Researcher: One lysine on our target forms a salt bridge with the antibody's framework, outside the usual binding loops. The target is the RQC P-site tRNA stabilizing factor of Listeria innocua serovar 6a.

Target: MATTMRLDKYLKVSRLIKRRTVAKEVAEKGRIAVNGVTAKPGTNVKSGDELVIRFGPKIVTAKIERLEENAKKEQATEMYTILKEERTDESR

Starting Fv: VH: QVQLVQSGAEVKKPGASVKLSCKASGYTFTLYIMNWVRQAPGQGLEWIGRIQIQNDYTSYAQKFQGRATLTADESTSTAYMELSSLRSEDTAVYFCAREQTRSTHHYFDYWGQGTLVTVSS VL: DIQMTQSPSSLSASVGDRVTITCRASQSISDRLNWYQQKPGKAPKLLIYAASSLQSGVPSRFSGSGSGTDFTLTISSLQPEDFATYYCQQSDIYGSTFGQGTKVEIK

Here is the predicted structure of the unmutated complex.
Amino acid sequence: MATTMRLDKYLKVSRLIKRRTVAKEVAEKGRIAVNGVTAKPGTNVKSGDELVIRFGPKIVTAKIERLEENAKKEQATEMYTILKEERTDESR
Amino acid sequence: QVQLVQSGAEVKKPGASVKLSCKASGYTFTLYIMNWVRQAPGQGLEWIGRIQIQNDYTSYAQKFQGRATLTADESTSTAYMELSSLRSEDTAVYFCAREQTRSTHHYFDYWGQGTLVTVSS
Amino acid sequence: DIQMTQSPSSLSASVGDRVTITCRASQSISDRLNWYQQKPGKAPKLLIYAASSLQSGVPSRFSGSGSGTDFTLTISSLQPEDFATYYCQQSDIYGSTFGQGTKVEIK
């Protein structure tokens, strides 16, 4: 059982971002903050970390629940909890 | 505000199929699981199955394996349930319900209004 | 399949009464048990998740307890709006099972 995992691997295994091309783009373009700090694909994450992910006009905040390198497809949703969702185009 | 709006009531004959819809709004559809639950008149709640939208993984109660099919359309944020080979026992209100997951805990925090399906000659 | 058995199947109570409803699983489910309230013609409403966690917006007179196979929903002082049918539910990544329900009626 890993105590940390690279952000890019975590996104892949958890399927938190469904489309592979979107996940790659979001990670490479610095659109993810880990505990309030802009992260890179190689940033290590751990259980309890808070991810803030920008999907264009949508901002999703998620908590990392569990790190599983070999998670089965059905277990992916147990790796995170969605804490809140916001839209930047609704704040006016 | 999370909303699940279901399609209208259906009247079917035995042997037919029905396909029900559940349109989600107020949240990111692909990040959650959608469940289907039915309730025959005067009876309790019966789980049919669920679909993990993010990976299209489905699972079904044994009773419905082979008869129920769950699908989803991301572009319209709509989940679907199809039930084939209908019989009078399938007369029920069918609910969709969003599943929230917190670690190993799974619970249905928002429900649609229900769709009555009546199967009669 | 895990079987969920509620008792009683119905009960009559007065406003202000303390009401308890029990739910038993056919095998240990740890704390993976939820409680729902349903009024006639309406969708169920989540009350309790993870055996004892109160859902946001649910009055504090509702509480849940238990782990393993035996679980209890308690309403500390019954209110007029609490007359309804209550369901327990086990749920995990493999599926879900509801209890048969407990109808709480006006005495």

Modeller: Numbering is sequential along each chain, and residues not marked VH or VL are the target's. Every structure and binding outcome here is computed, not measured. Each design builds on the best so far, the parent.

Researcher: Take VH glutamine 100 to leucine and VH threonine 101 to lysine. The glutamine grazes Thr81 and Ile82; the threonine touches Glu78 and bonds to Thr81 through its backbone. Would dropping this design mean missing a better binder?

Modeller: No, predicted binding declines sharply. No reliable pose emerges, so neither change can be singled out.

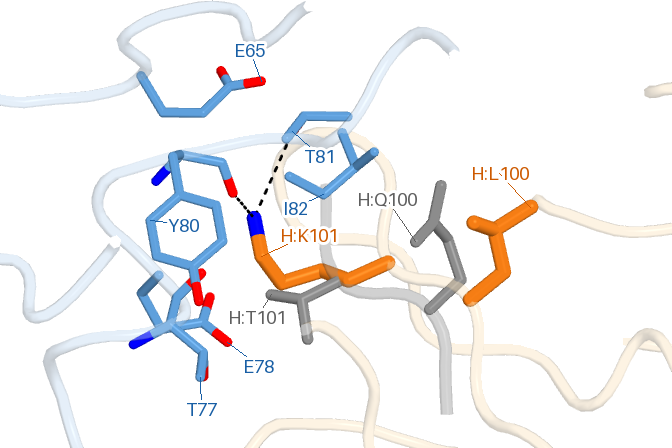
VH positions 100 and 101 near Glu78, Thr81 and Ile82, with old side chains gray, new ones orange and the target blue. In every panel, a dashed line is a polar contact in that particular model; some don't hold up in repeat predictions, and the text doesn't count them.

Researcher: Are VH threonine 28 to serine and VH leucine 31 to isoleucine tolerated? The threonine hydrogen-bonds to Glu85; the leucine rests on Leu16, Val60 and Ile82.

Modeller: No, predicted affinity falls, and the pose is uncertain. Isoleucine branches nearer the backbone and may suit that hydrophobic patch poorly.

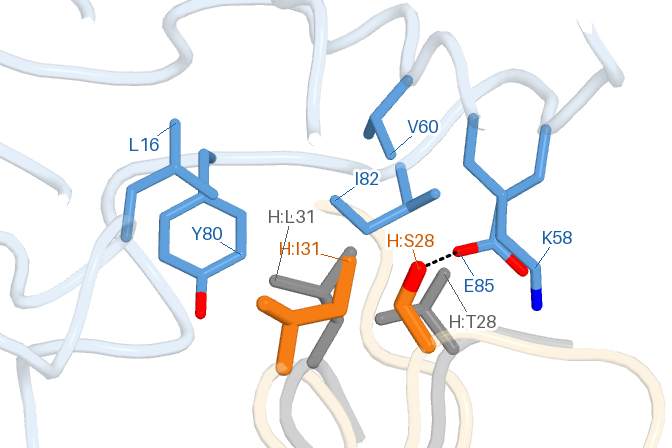
VH Ser28 and VH Ile31 near Leu16, Val60, Ile82 and Glu85.

Researcher: Should I order VH isoleucine 33 to leucine with VH serine 103 to glycine? The old residues touch Thr77 and Glu65, respectively.

Modeller: Yes, predicted binding improves, making this the parent. VH Leu33 keeps Thr77, VH Gly103 barely reaches the target, and VL Ile93 gains Glu74. Glycine's flexibility may help the loop settle, though either change could be responsible.

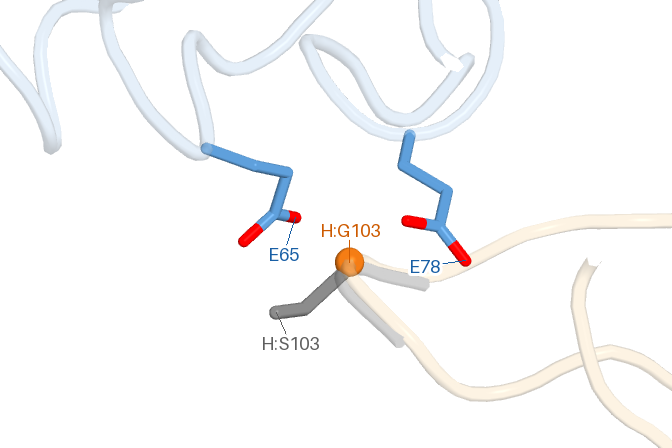
VH serine 103 to glycine near Glu65 and Glu78.

Researcher: Is binding enhanced by VH glycine 103 to histidine with VH histidine 106 to tyrosine? The glycine skims Glu65, Glu78 and Thr81; the histidine packs against Glu78 and hydrogen-bonds to it.

Modeller: No, it is predicted to be greatly diminished, with no dependable pose. The longer tyrosine may be unable to keep that hydrogen bond.

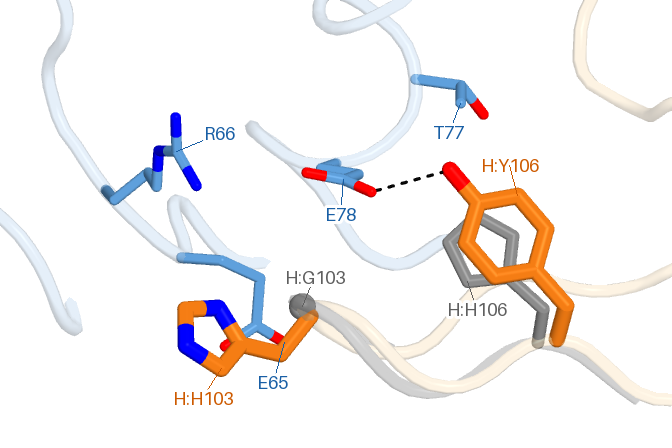
VH His103 and VH Tyr106 near Glu65 and Glu78.

Researcher: VH Arg102 touches Thr81, and VL Ile93 touches Glu74 and Glu78. Is VH arginine 102 to glutamine with VL isoleucine 93 to lysine better, worse or the same?

Modeller: About the same in prediction, so the parent stays. The glutamine keeps Thr81. The lysine keeps both glutamates and adds Gln75 but forms no salt bridge, perhaps explaining why its charge brings no evident gain.

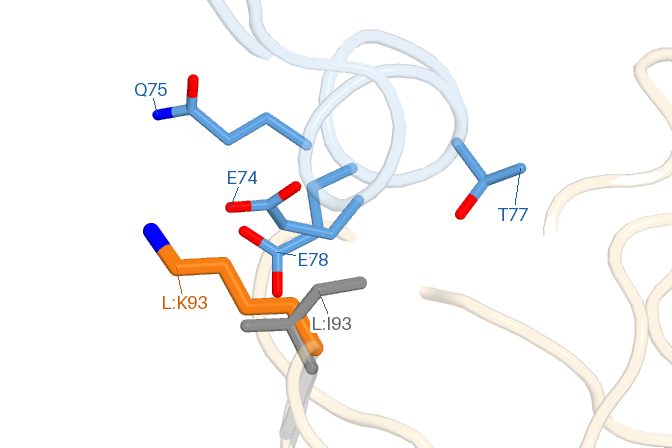
VL isoleucine 93 to lysine near Glu74, Gln75 and Glu78.

Researcher: Both VH Leu31 and VH Tyr32 touch Ile82, the leucine also Val60. Tighter or looser after VH leucine 31 to isoleucine and VH tyrosine 32 to phenylalanine?

Modeller: Much looser, by prediction, and without a convincing pose. Isoleucine is suspect again, though losing the tyrosine hydroxyl near Glu85 could contribute.

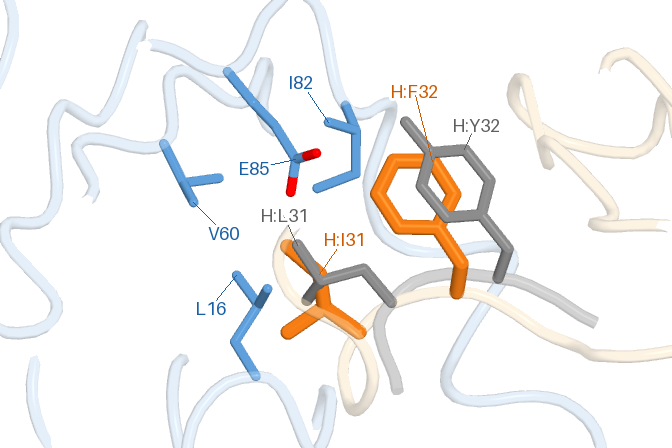
VH Ile31 and VH Phe32 near Val60, Ile82 and Glu85.

Researcher: I'm tempted to drop VH threonine 28 to serine with VH tyrosine 57 to aspartate. The threonine bonds to Lys58 and Glu85; the tyrosine lies against Glu74. Would I miss anything?

Modeller: No, modelled binding drops steeply, and no pose is trustworthy. Aspartate removes the ring and may be repelled by Glu74.

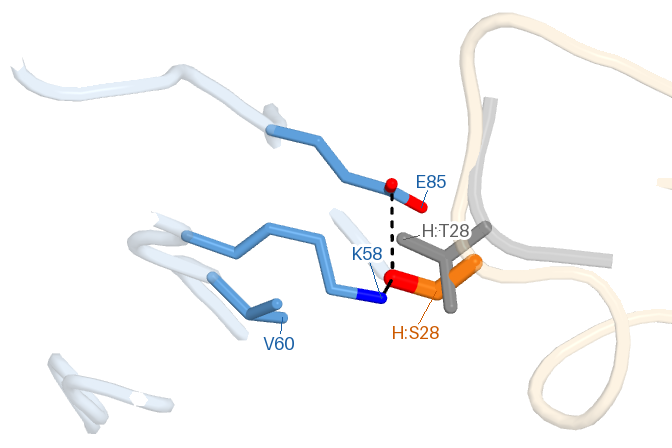
VH threonine 28 to serine near Lys58 and Glu85.

Researcher: Is VH threonine 28 to serine, at those same contacts, tolerated alongside VL tyrosine 94 to serine? That tyrosine has no lasting target contact.

Modeller: Yes, predicted affinity even improves greatly, and both carry forward. VH Ser28 keeps the hydrogen bonds, VL Ser94 stays clear, and VL Ile93 adds Gln75. These contacts hardly explain the gain, but they suggest VH Ser28's earlier partners caused those losses.

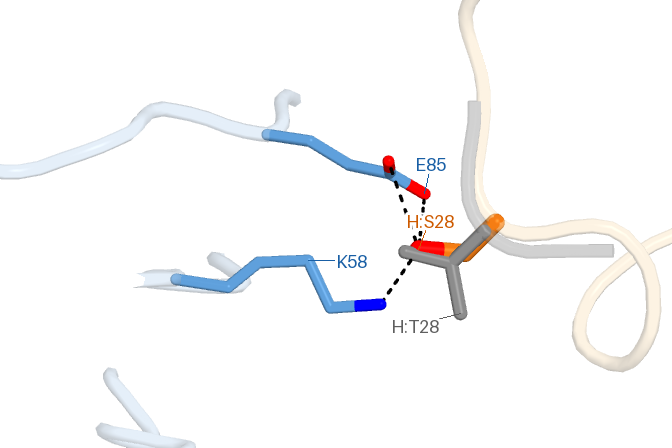
VH threonine 28 to serine beside Lys58 and Glu85.

Researcher: I might order VH serine 28 to phenylalanine with VH glutamine 100 to tyrosine. The serine bonds to Lys58 and Glu85, the glutamine to Ile82's backbone. Better or worse?

Modeller: Predicted better, and this becomes the parent. VH Phe28 keeps the backbone bond to Glu85 and spreads over Lys58, Val60, Glu85 and Arg87. VH Tyr100 retains the Ile82 bond and packs against Thr81. Both rings probably bury more strand surface, since even charged side chains have greasy stems.

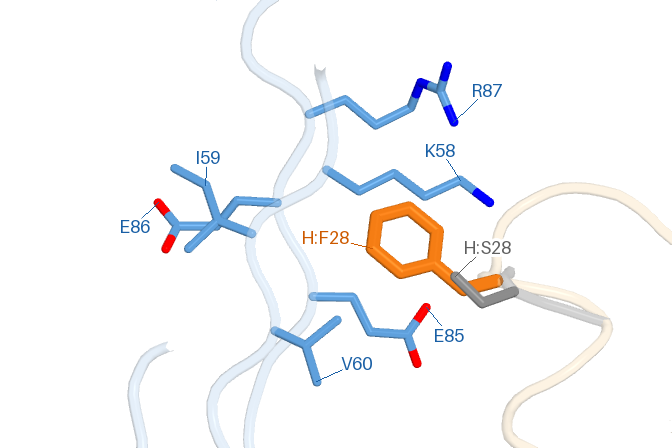
VH serine 28 to phenylalanine among Lys58, Val60, Glu85 and Arg87.

Researcher: Do VH glutamine 52 to threonine and VH threonine 101 to histidine enhance binding? The glutamine touches Glu74 and bonds to its backbone; the threonine touches Thr77 and Glu78.

Modeller: No, computed binding is much diminished. VH His101 bonds to the Thr77 and Tyr80 backbones but leaves Glu78. VH Thr52 loses Glu74, probably being too short.

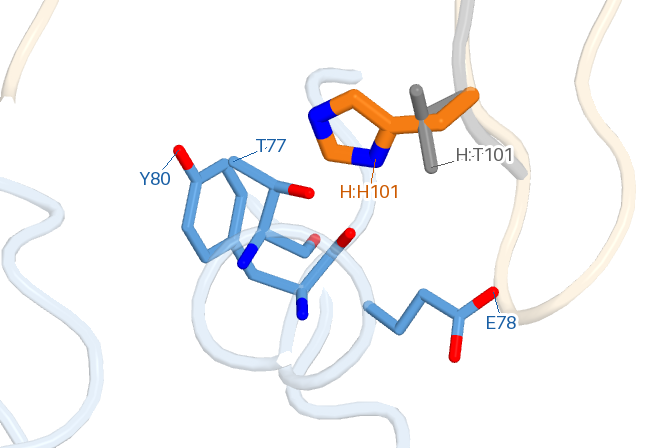
VH threonine 101 to histidine near Thr77, Glu78 and Tyr80.

Researcher: How does VH tyrosine 57 to arginine with VL isoleucine 93 to glutamine compare? Both old residues touch Glu74, the tyrosine with a hydrogen bond; the isoleucine also touches Glu78.

Modeller: Far worse in prediction. The pose shifts, and neither newcomer holds a contact. Opposite charge apparently cannot replace packing against this helix.

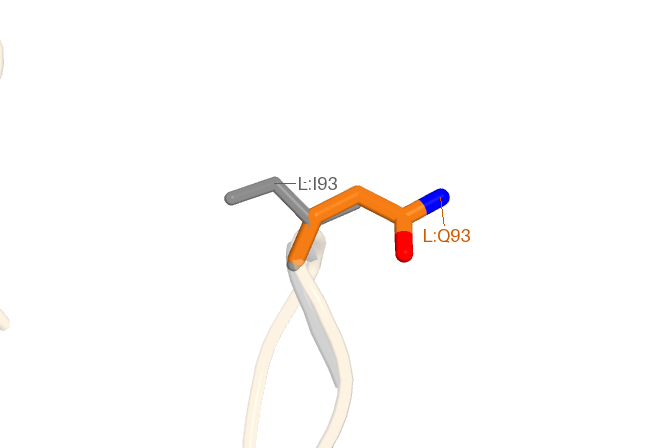
VL isoleucine 93 to glutamine, with the parent overlaid and no target residue near enough to draw.

Researcher: Tighter or looser after VH phenylalanine 28 to threonine and VL isoleucine 93 to proline? The ring covers Lys58, Val60, Glu85 and Arg87; the isoleucine meets Glu74 and Glu78.

Modeller: Predicted much looser. Proline keeps both glutamates, but threonine holds only Glu85, and VH Asn55 releases Lys73. Lost ring packing probably contributes.

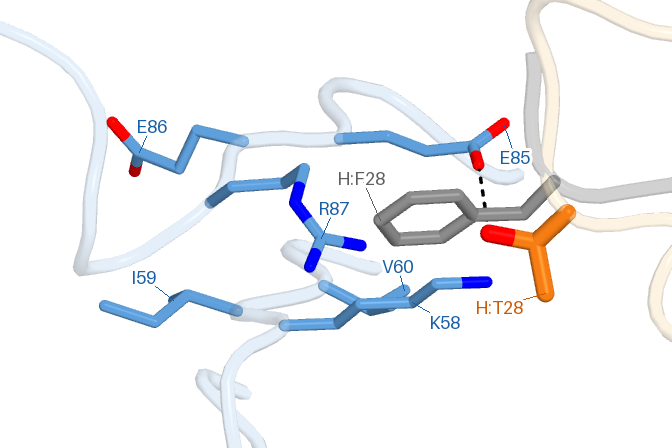
VH phenylalanine 28 to threonine near Lys58, Val60, Glu85 and Arg87.

Researcher: Can I drop VH glutamine 52 to threonine with VH threonine 101 to asparagine? Again, the old residues hold Glu74, and Thr77 with Glu78.

Modeller: Yes, predicted binding declines. VH Asn101 bonds to Thr77's backbone but leaves Glu78, while VH Thr52 again misses Glu74, the likely shared weakness.

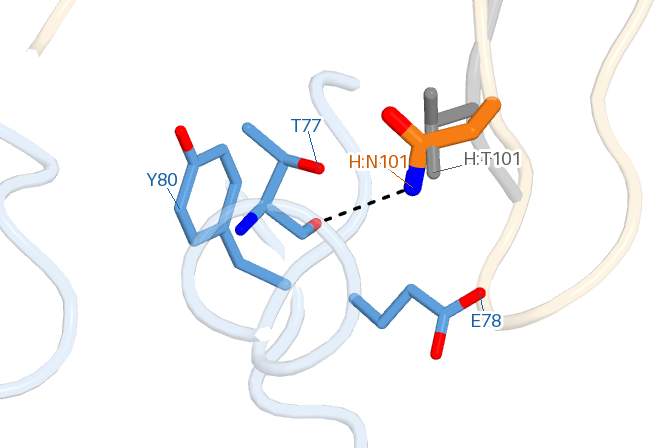
VH threonine 101 to asparagine near Thr77 and Glu78.

Researcher: Are VH threonine 101 to lysine and VH glycine 103 to tyrosine tolerated? The threonine touches Thr77 and Glu78; the glycine's backbone bonds to Thr81.

Modeller: Yes, with predicted affinity about unchanged; the parent stays. Those contacts survive, lysine adds bonds to the Thr77 and Tyr80 backbones, and tyrosine reaches Glu65. VH Tyr100 loses Thr81, perhaps offsetting the gains.

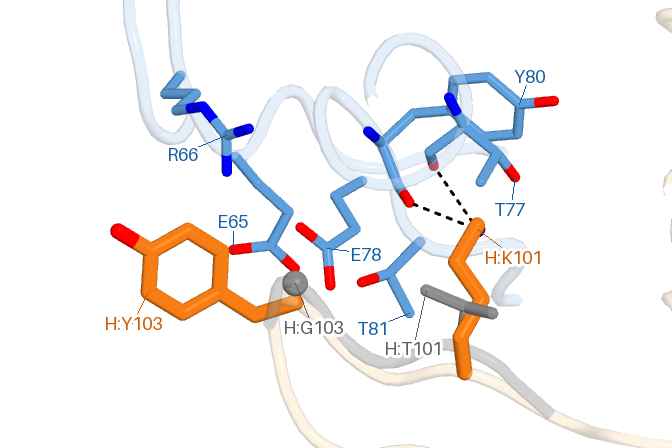
VH Lys101 and VH Tyr103 near Glu65, Thr77, Glu78 and Thr81.

Researcher: Is VH phenylalanine 28 to glycine with VH aspartate 56 to threonine worth ordering? The ring spans Lys58, Val60, Glu85 and Arg87; the aspartate salt-bridges Lys18.

Modeller: No, predicted binding drops. Glycine keeps only the backbone bond to Glu85, and threonine merely brushes Lys73. Losing either the ring or the charge could explain it.

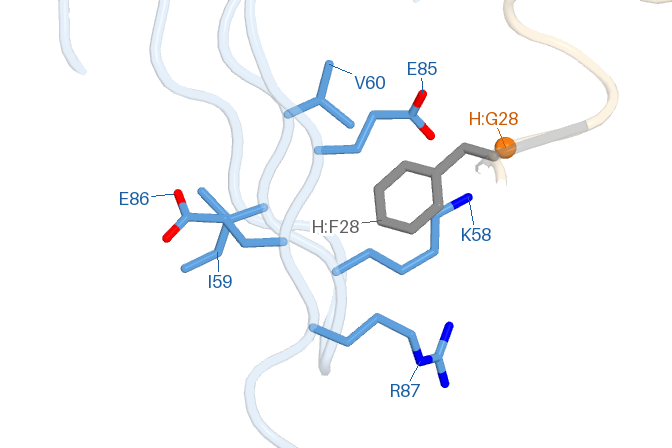
VH phenylalanine 28 to glycine near Lys58, Val60, Glu85 and Arg87.

Researcher: Is binding enhanced by VH aspartate 56 to glycine with VL isoleucine 93 to proline? The aspartate pairs with Lys18; the isoleucine touches Glu74 and Glu78.

Modeller: No, it is predicted to weaken. Proline keeps both glutamates, but the salt bridge goes and VH Gln52 slips off Glu74. Either the missing charge or proline's rigidity may be responsible.

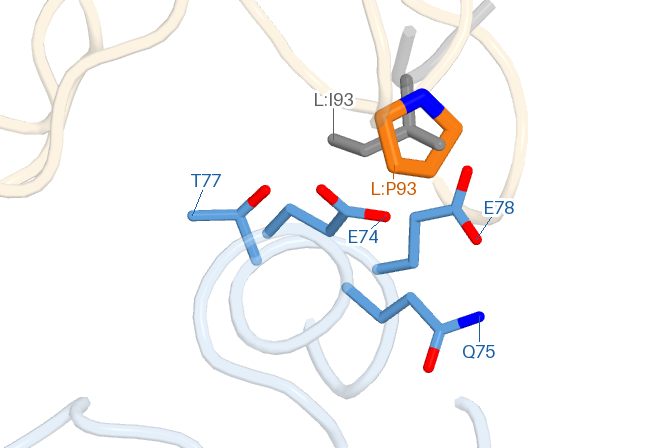
VL isoleucine 93 to proline near Glu74, Gln75 and Glu78.

Researcher: Better, worse or the same with VH leucine 31 to phenylalanine and VH glycine 103 to alanine? The leucine touches Val60 and Ile82; the glycine bonds to Thr81.

Modeller: About the same in prediction, so neither is kept. Phenylalanine adds Leu16 and Phe55, and alanine adds Glu65. There seems to be room, but little reward for filling it.

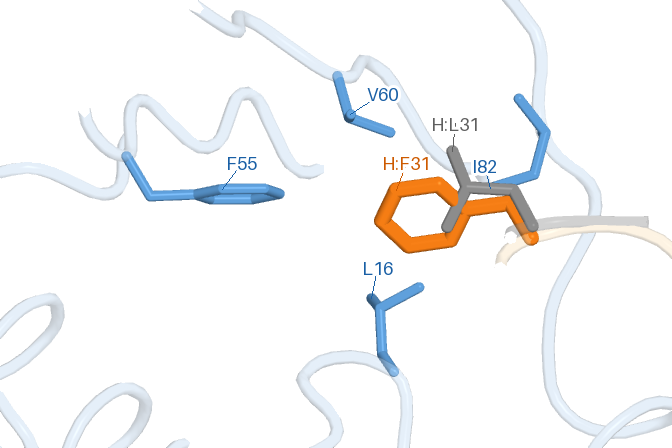
VH leucine 31 to phenylalanine among Leu16, Phe55, Val60 and Ile82.

Researcher: Which design comes out best?

Modeller: The one with VH Phe28, Leu33, Tyr100 and Gly103, plus VL Ser94. It has a confident pose and is predicted to bind far better than the start.

Its sequence: VH: QVQLVQSGAEVKKPGASVKLSCKASGYFFTLYLMNWVRQAPGQGLEWIGRIQIQNDYTSYAQKFQGRATLTADESTSTAYMELSSLRSEDTAVYFCAREYTRGTHHYFDYWGQGTLVTVSS VL: DIQMTQSPSSLSASVGDRVTITCRASQSISDRLNWYQQKPGKAPKLLIYAASSLQSGVPSRFSGSGSGTDFTLTISSLQPEDFATYYCQQSDISGSTFGQGTKVEIK

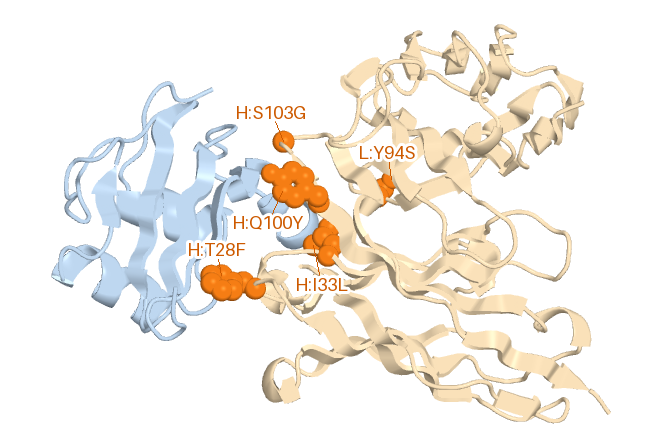
The final complex, with the target pale blue, the binder pale orange and changed side chains as orange spheres.

Researcher: So what does this target want?

Modeller: Along the strands, the predictions favor aromatic rings at VH 28 and VH 100, leucine or phenylalanine at VH 31 over Val60 and Ile82, and VH Tyr32 bonding to Glu85. At the helix, they favor VH Gln52 and VH Tyr57 on Glu74, VH His106 on Glu78, and isoleucine or lysine at VL 93. Lys18 is best met by acids, VH Asp56 and the framework's VH Glu74.

They disfavor isoleucine at VH 31, threonine at VH 52, charge at VH 57, proline at VL 93, and removing the VH 28 ring or VH 56 acid. Since changes come in pairs, each of these remains an inference.